# Fitting a helical minibinder to a phage protein

A tryptophan on a surface loop is the landmark of this site, with a tyrosine and several arginines nearby. It belongs to the target, a phage protein from bacteria, and the sequence used may be just one domain.

Target sequence: MTNIVYRIQDADGRGPWKLGFSRHWVEDRDDHDLLIPWYREFGRVDQRAIVGMHIGCGCRTEEQLRRWFTPTEYARLVEFGYRAVQMEVGRILAESNIQCVFERVRPLRWDVEPFALYEIGVKGVTA

Starting binder, a 75-residue design with three helices: SREDELEEILEEMLEFIKNRFERMVEKGDSSYESIGVVLSEIKLFRSYLPKMKNPIIVEEFKDLVSGIRNILKNR

In silico complex, binder last:
């Protein structure tokens, strides 16, 4: 049995919430306040991870990921070099209706499969 | 390493909290409920900082705390 997680990350496996960066892609929307950081939702579940494992946050489904990122936000992030990816992970340490925290043997940049989170009439848009 | 990845996660958490605070300010929202949410997130974040070495993260956190305190002072 394998667990699959979906997330948006750059080529280094970093999420898009870099310090000082989110102002360049986040849009104003009514449901944004319903999203909470995983530490607040689950507490210190990262402490359950096996020593040496890589830890990440993501979504169990594409629908969950779409709650975090609107089509506009996604398009902006793609322009900044981010991709939606799916990956195999080890254990899911905690999960909810909006997110999960997981452990993984490999760093988050390795062995990931990019996909299009939104169908904007043009799949696999290239430069 | 796990320590490097935890630092990255906490940096991302800080940016998320800053975004929430900035949206509160932009909307002119000084309600006790909204301030309370930001303060609770600040308290949680501070509880995980004792070994944080990144001075940029520390300074950004201090700026956030000053910002919310100023809102409280002027409320």
């Amino acid at each position: 049995m394998t667990n699959i997680v979906y997330r948006i990350q750059d080529a280094d496996g970093r999420g898009p919430w870099k310090l000082g960066f989110s102002r360049h892609w986040v849009e104003d929307r009514d449901d944004h306040d319903l999203l909470i950081p995983w530490y607040r939702e689950f507490g210190r579940v990262d402490q359950r991870a096996i020593v040496g494992m890589h830890i990440g946050c993501g979504c169990r489904t594409e629908e969950q990921l779409r709650r975090w990122f609107t089509p506009t936000e996604y398009a902006r992030l793609v322009e900044f070099g981010y991709r939606a990816v799916q990956m195999e992970v080890g254990r899911i340490l905690a999960e909810s209706n909006i997110q999960c925290v997981f452990e993984r043997v490999r760093p988050l940049r390795w062995d990931v499969e990019p996909f299009a989170l939104y169908e904007i009439g043009v799949k696999g848009v290239t430069a | 390493s796990r320590e490097d990845e935890l630092e990255e996660i906490l940096e991302e958490m800080l940016e998320f909290i800053k975004n929430r605070f900035e949206r509160m300010v932009e909307k002119g929202d000084s309600s006790y409920e909204s301030i309370g949410v930001v303060l609770s997130e600040i308290k949680l974040f501070r509880s995980y900082l004792p070994k944080m070495k990144n001075p940029i993260i520390v300074e950004e956190f201090k700026d956030l705390v000053s910002g919310i305190r100023n809102i409280l002072k002027n409320r």

All structures and binding effects here were computed, and would need experiments to confirm them. Each mutant was built on the best design so far, called the current lead. Mutations are always in the binder, and residues of the other chain are marked "target".

## Mutant 1

Arg2Asn, Glu11Ser, Glu12Arg and Leu44Phe came together. Arg2 had hydrogen-bonded to the backbone of target Asp46 and Ala49, both glutamates had formed salt bridges with target Arg14, and Leu44 had touched target Tyr39 and Arg40. Given these mutations, the model expected greatly diminished binding.

Asn2 made no lasting contact, and both salt bridges disappeared. Arg12 lay against target Trp17 and Trp38, but trading acids for a positive charge near target Arg14 was probably costly.

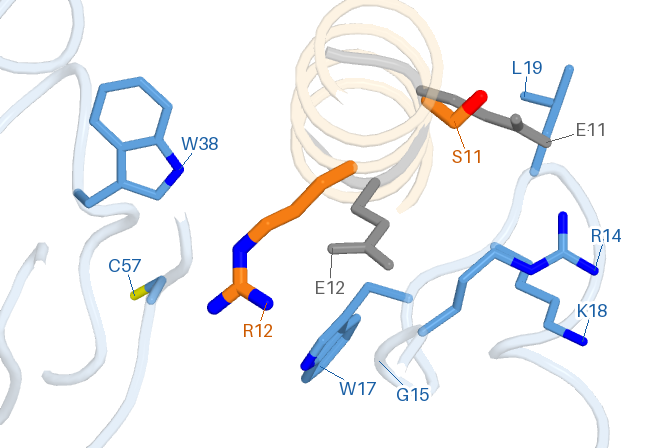
Glu12Arg and Glu11Ser near target Arg14, Trp17 and Leu19, with old side chains gray, new ones orange and target residues blue. Here and below, any dashes link polar atoms that lie close in one sampled model; the text follows the consensus of the predictions, so the two can differ.

## Mutant 2

Leu10Met changed a residue with no steady target contact, and Arg20Leu one that had hydrogen-bonded to the backbone of target Leu35. Swapping them in was predicted to leave a weaker binder.

Neither new side chain engaged the target, so the lost hydrogen bond may have gone uncompensated.

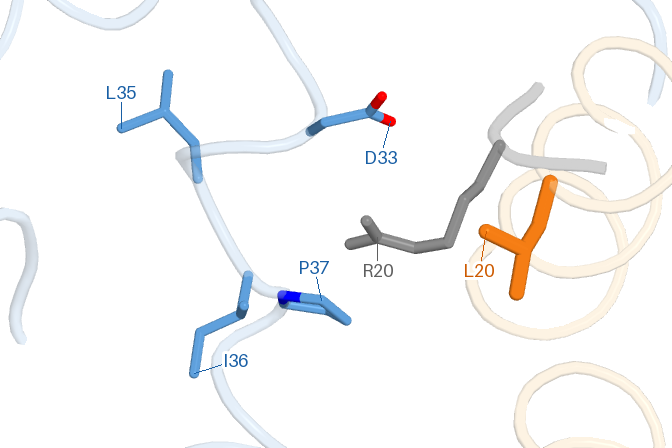
Arg20Leu beside target Leu35, Ile36 and Pro37.

## Mutant 3

This mutant carried Glu5Asp, Leu10Val and Glu12Leu. Glu5 had bonded to target His54 and Ile55, and Glu12 to target Arg14 and Gly15. Next to the current lead, it was predicted to bind about equally well.

Asp5 kept His54, and Leu12 still touched target Trp17. Binder Glu8 picked up target Arg7 and Gly15, perhaps offsetting the lost bonds.

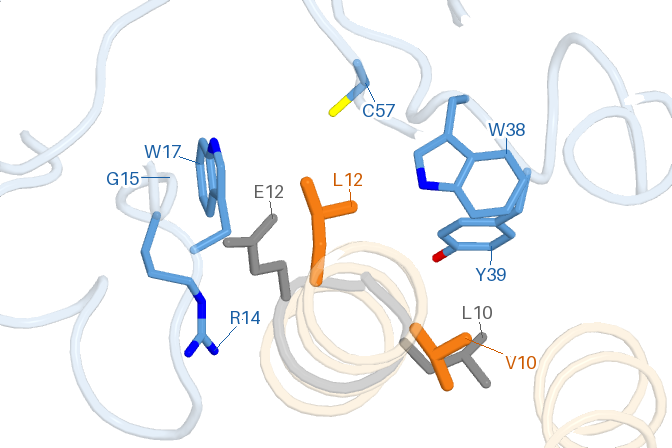
Glu12Leu and Leu10Val, with target Arg14, Gly15 and Trp17.

## Mutant 4

Phe16Asn and Arg20Glu were paired. Phe16 had nestled among target Trp17, Leu35, Ile36, Pro37 and Trp68, while Arg20 had sat near the like-charged target Arg40. With these mutations, the modelled binder held the target less firmly.

The binder shifted, Asn16 hydrogen-bonded to target Tyr39, and Glu20 paired with Arg40. These polar gains apparently could not replace the hydrophobic packing.

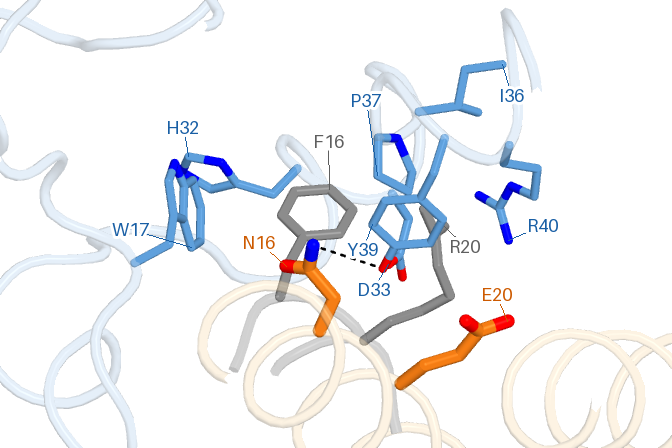
Phe16Asn and Arg20Glu near target Trp17, Tyr39 and Arg40.

## Mutant 5

Arg2Glu, Arg23Ser and Glu41Met altered three charged residues. Arg2 had bonded to target backbone, Arg23 had paired with target Asp28, and Glu41 with target Arg40. On this prediction, they made binding far weaker.

The model could not place the binder reliably. Removing two salt bridges while putting an acid near target Asp46 may have been too much at once.

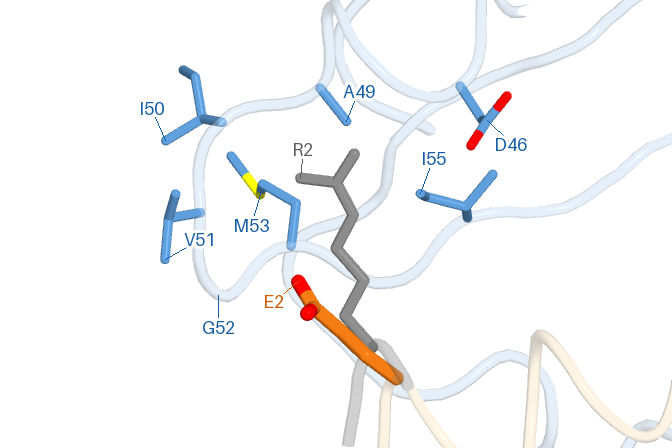
Arg2Glu laid onto the earlier design's pose, near target Asp46, Ala49 and Ile55.

## Mutant 6

Arg20Phe, Ser40Gly and Glu41Asp all lay near target Arg40, which Ser40 had grazed and Glu41 had held in a salt bridge. Given this trio, the model expected improved binding, and the mutant became the current lead.

In a shifted pose, Phe20 rested against Arg40, while Asp41 kept the salt bridge and touched target Tyr39. Relieving charge repulsion was unlikely to be the whole reason, since Leu20 and Glu20 had also done that. An aromatic face may have suited the arginine, though no mutation was tested alone.

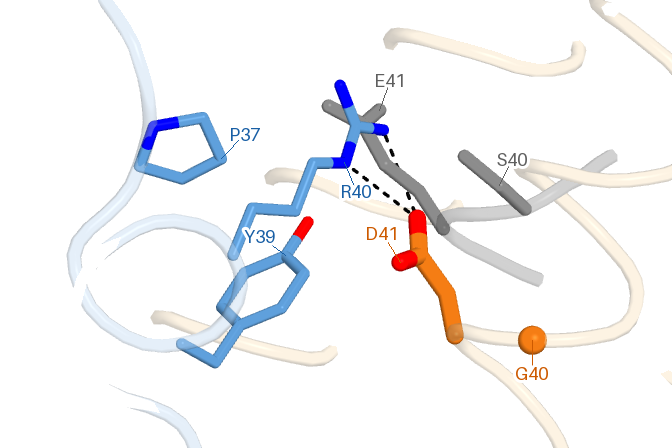
Glu41Asp and Ser40Gly beside target Pro37, Tyr39 and Arg40.

## Mutant 7

Next came Arg2Val, Leu6Tyr and Tyr48Arg. Arg2 by then only brushed target Val51, Leu6 touched target Asp46, and Tyr48 lay against target Arg44 and Asp46. The swaps were predicted to leave an equally good binder, so the current lead stayed.

Val2 met target Gly52 through His54, Tyr6 hydrogen-bonded to Asp46, and Arg48 formed a salt bridge with it. Binder Phe20 lost its packing on target Arg40, so gains and losses may have cancelled.

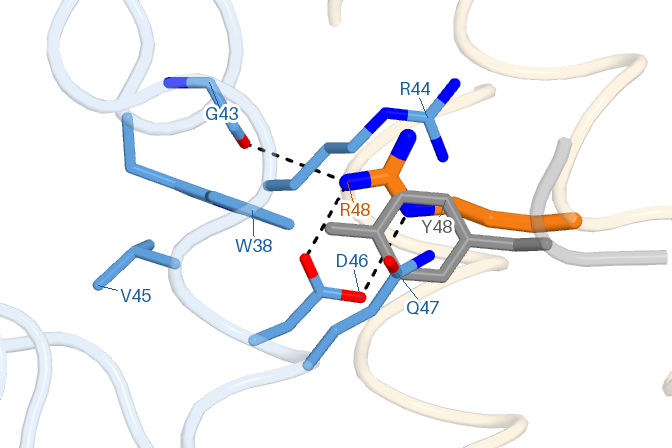
Tyr48Arg near target Gly43, Arg44 and Asp46.

## Mutant 8

Met13Tyr, Asp41Gln and Leu44Gln replaced three residues that had touched target Tyr39. Next to the current lead, this variant was predicted to bind worse.

The pose moved. Tyr13 kept Tyr39 but lost target Trp38, Gln41 could not form the salt bridge with target Arg40, and Gln44 traded packing for a backbone hydrogen bond. Any of these could have contributed.

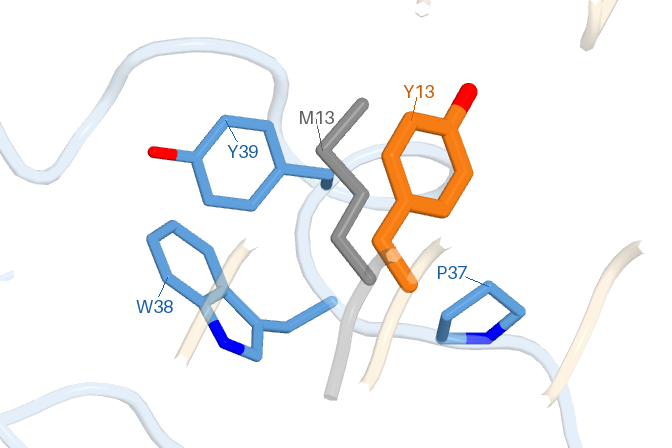
Met13Tyr beside target Pro37, Trp38 and Tyr39.

## Mutant 9

This mutant combined Glu12Arg, Phe16Trp, Tyr48Lys and Glu60Asp. Glu12 and Phe16 had contacted target Trp17, Tyr48 target Arg44 and Asp46, and Glu60 target Leu19. With these mutations, the modelled binder held the target much less firmly.

No dependable pose emerged. Arg12 was again a suspect, as in mutant 1, and tryptophan may have been too bulky at position 16.

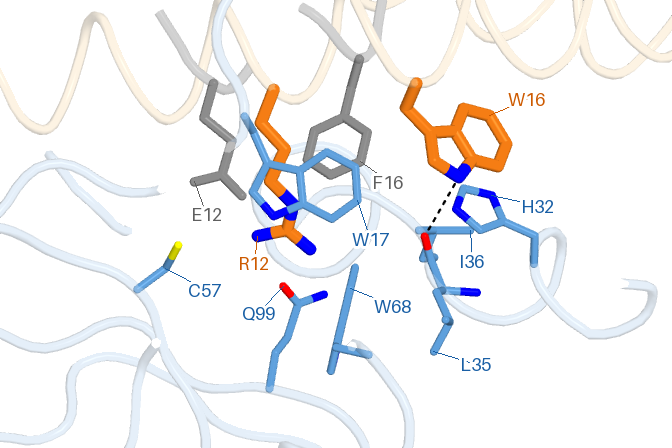
Phe16Trp and Glu12Arg, with target Trp17, Ile36 and Trp68.

## Mutant 10

Glu5Gln and Ser47Glu changed residues that had hydrogen-bonded to target Gly52 and Arg44, respectively. On this prediction, they made binding essentially no different, and they were set aside.

Gln5 bonded to the backbone of target Ile50 and Met53, and Glu47 formed a salt bridge with Arg44. Each may simply have exchanged one polar interaction for another.

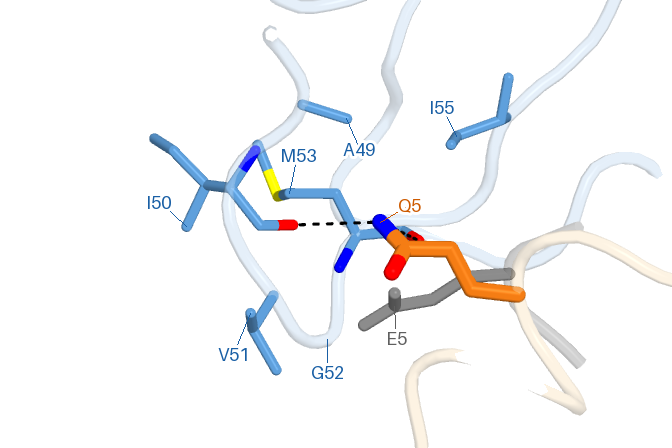
Glu5Gln near target Ile50, Gly52 and Met53.

## Mutant 11

Phe16Met was joined by Val37Leu. Phe16 had touched target Trp17, Pro37, Tyr39 and Trp68, and Val37 target Arg40. Given this pair, the model expected improved binding, and both were carried forward.

Met16 lay against Trp17 and Tyr39, Leu37 kept Arg40, and binder Ile17 gained a backbone hydrogen bond to Tyr39. Flexible, nonpolar methionine may have fitted where asparagine was too polar and tryptophan too large, though Leu37 could share the credit.

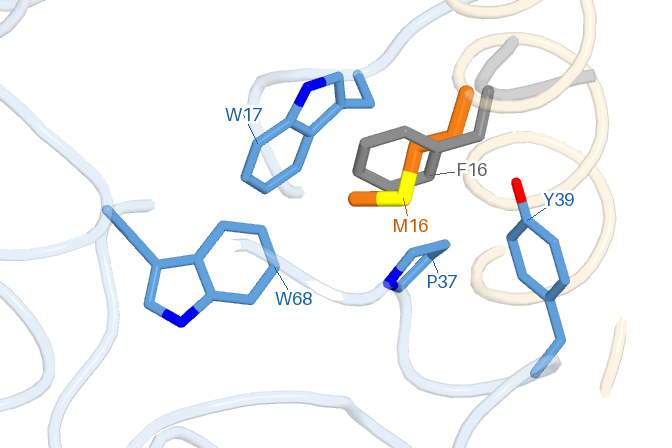
Phe16Met among target Trp17, Pro37, Tyr39 and Trp68.

## Mutant 12

Glu5Gln and Ser47Glu returned, alongside Glu22Arg and Val38Leu. Glu5 had been skimming target Ile55, Ser47 had bonded to target Arg44, and the other two had made no steady contact. Swapping in all four was predicted to leave a stronger binder, which became the current lead.

Gln5 and Glu47 repeated their contacts from mutant 10, Arg22 lay against target Arg23, and Leu38 stayed clear of the target. As the returning pair had been neutral before, the gain may have come from the other two mutations or the changed background.

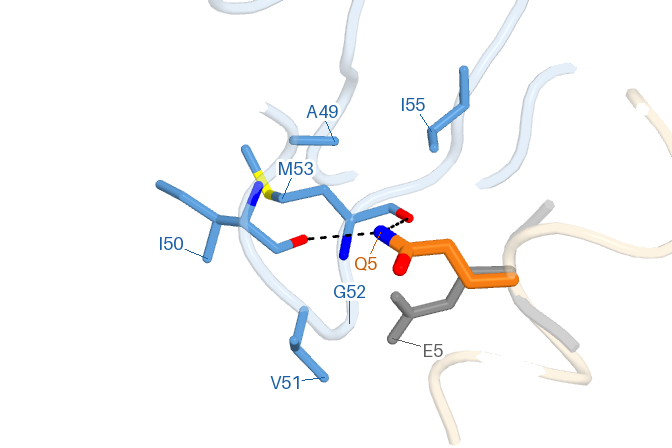
Glu5Gln beside target Ile50, Met53 and Ile55.

## Mutant 13

Leu6Lys accompanied Glu15Val. Leu6 had touched target Asp46, and Glu15 had hydrogen-bonded to the backbone of target Gly20, Phe21 and Ser22, as well as the serine's side chain. Next to the current lead, this variant was predicted to bind worse.

Lys6 moved to target Ile55. Val15 still touched target Trp17 through Leu19, but its side chain could not accept hydrogen bonds, the likeliest cause of the decline.

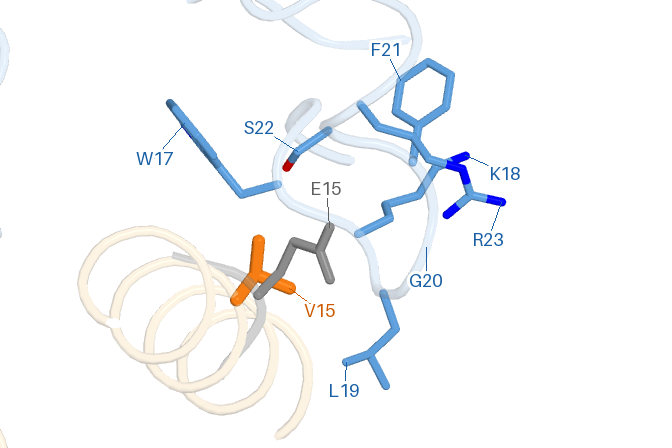
Glu15Val beside the target loop from Trp17 to Ser22.

## Mutant 14

Gln5Arg, Glu8Thr, Glu11Asp and Glu15Ala were made together. Gln5 had bonded to target Ile50 and Met53, Glu8 and Glu11 to target Arg14, and Glu15 to the target loop around Gly20. With these mutations, the modelled binder held the target far less firmly.

Arg5 found other backbone partners, and Asp11 kept its salt bridge but lost target Leu19. Thr8 lost its salt bridge and Ala15 the loop's hydrogen bonds, losses that probably added up.

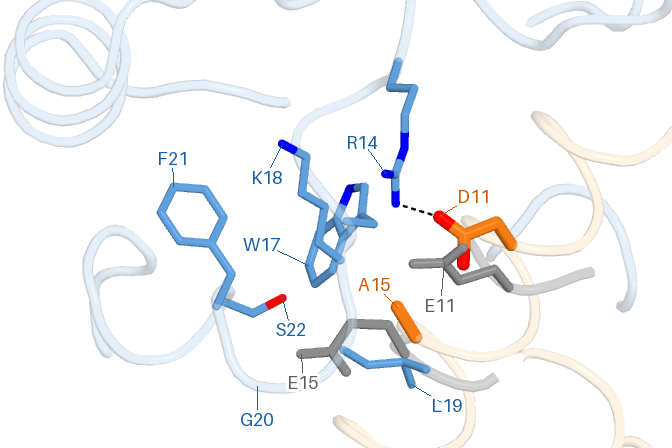
Glu15Ala and Glu11Asp near target Arg14, Leu19 and Ser22.

## Mutant 15

Ile17Ser and Asn19Phe replaced residues that had rested on target Tyr39 and Trp17, respectively. On this prediction, binding was about the same, and the current lead was retained.

Ser17 hydrogen-bonded to Tyr39, and Phe19 additionally reached target Val26 and His32. The contacts did not reveal why this brought no gain.

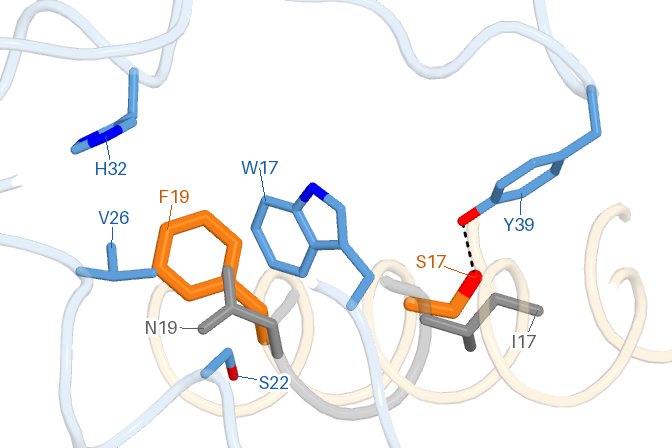
Asn19Phe and Ile17Ser, with target Trp17, Val26, His32 and Tyr39.

## Mutant 16

This mutant carried Arg2Val, Glu11Gln, Lys51Asp and Ile56Leu. Arg2 had bonded to target Ala49, and Glu11 to target Arg14 and Leu19. Lys51 had sat near target Arg44, and Ile56 had grazed Leu19. Given these mutations, the model expected diminished binding.

Val2 touched target Gly52, while Asp51 and Leu56 made no lasting contact. Gln11 reduced the salt bridge to a hydrogen bond and lost the bond to Leu19, which plausibly outweighed removing the repulsion at position 51.

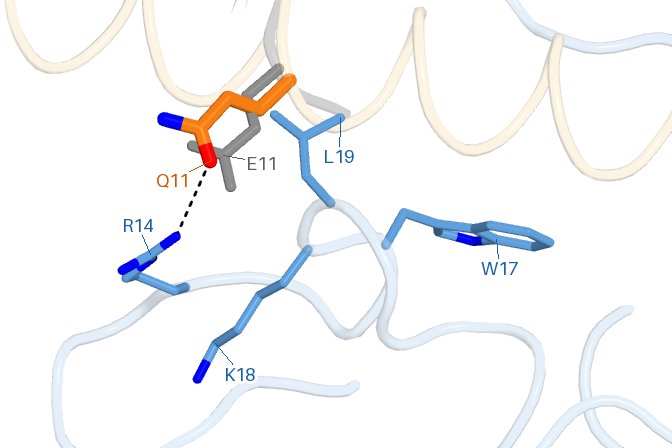
Glu11Gln near target Arg14, Lys18 and Leu19.

## Mutant 17

Glu8Asp, Ile9Tyr, Glu15Phe and Arg23Tyr all lay in the binder's first helix. Glu8 had paired with target Arg14, Ile9 had touched target Trp38 and Ile55, Glu15 had bonded to the target loop, and Arg23 had touched target His32. The swaps were predicted to leave a much weaker binder.

Both tyrosines found extra contacts, but the shorter Asp8 lost its salt bridge and Phe15 made none of the loop's hydrogen bonds. Added bulk apparently could not substitute for them.

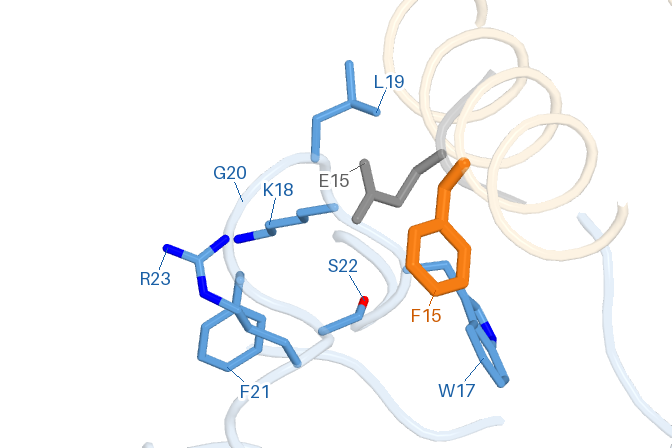
Glu15Phe beside target Trp17, Gly20 and Ser22.

## The final design and what the target wants

Mutant 12 was the best overall, predicted to bind far better than the start, with a confidently modelled interface. It carried Glu5Gln, Phe16Met, Arg20Phe, Glu22Arg, Val37Leu, Val38Leu, Ser40Gly, Glu41Asp and Ser47Glu.

Final sequence: SREDQLEEILEEMLEMIKNFFRRMVEKGDSSYESIGLLLGDIKLFREYLPKMKNPIIVEEFKDLVSGIRNILKNR

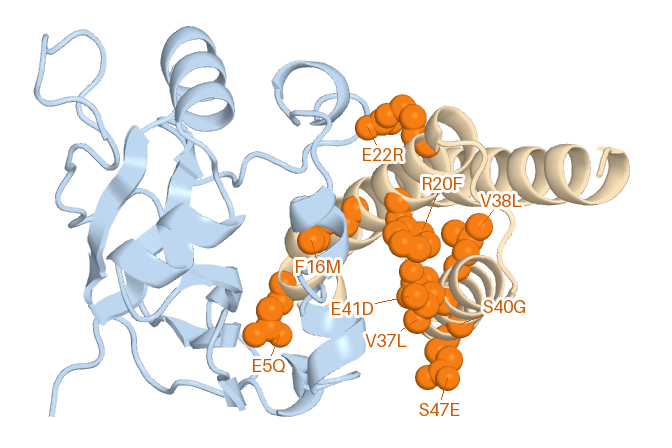
The final complex, with the target pale blue, the binder pale orange and side chains that differ from the start as orange spheres.

The predictions favored glutamates along the binder's first helix: Glu15 to hydrogen-bond with target Gly20 through Ser22, and Glu8 and Glu11 to pair with target Arg14. Every mutant that altered position 11 or 15 fared worse, although always with other mutations present.

They also favored moderately sized nonpolar residues, as in binder Ile9, Met13, Met16 and Leu44, against target Trp17, Trp38 and Tyr39. Target Arg40 was best served by Phe20, Leu37 and an acid at position 41. Positions 5, 17, 19 and 47 appeared more tolerant.

The models argued against arginine at binder position 12, asparagine or tryptophan at 16, and giving up the acids that anchor the target's loop and arginines, even in exchange for more contacts elsewhere.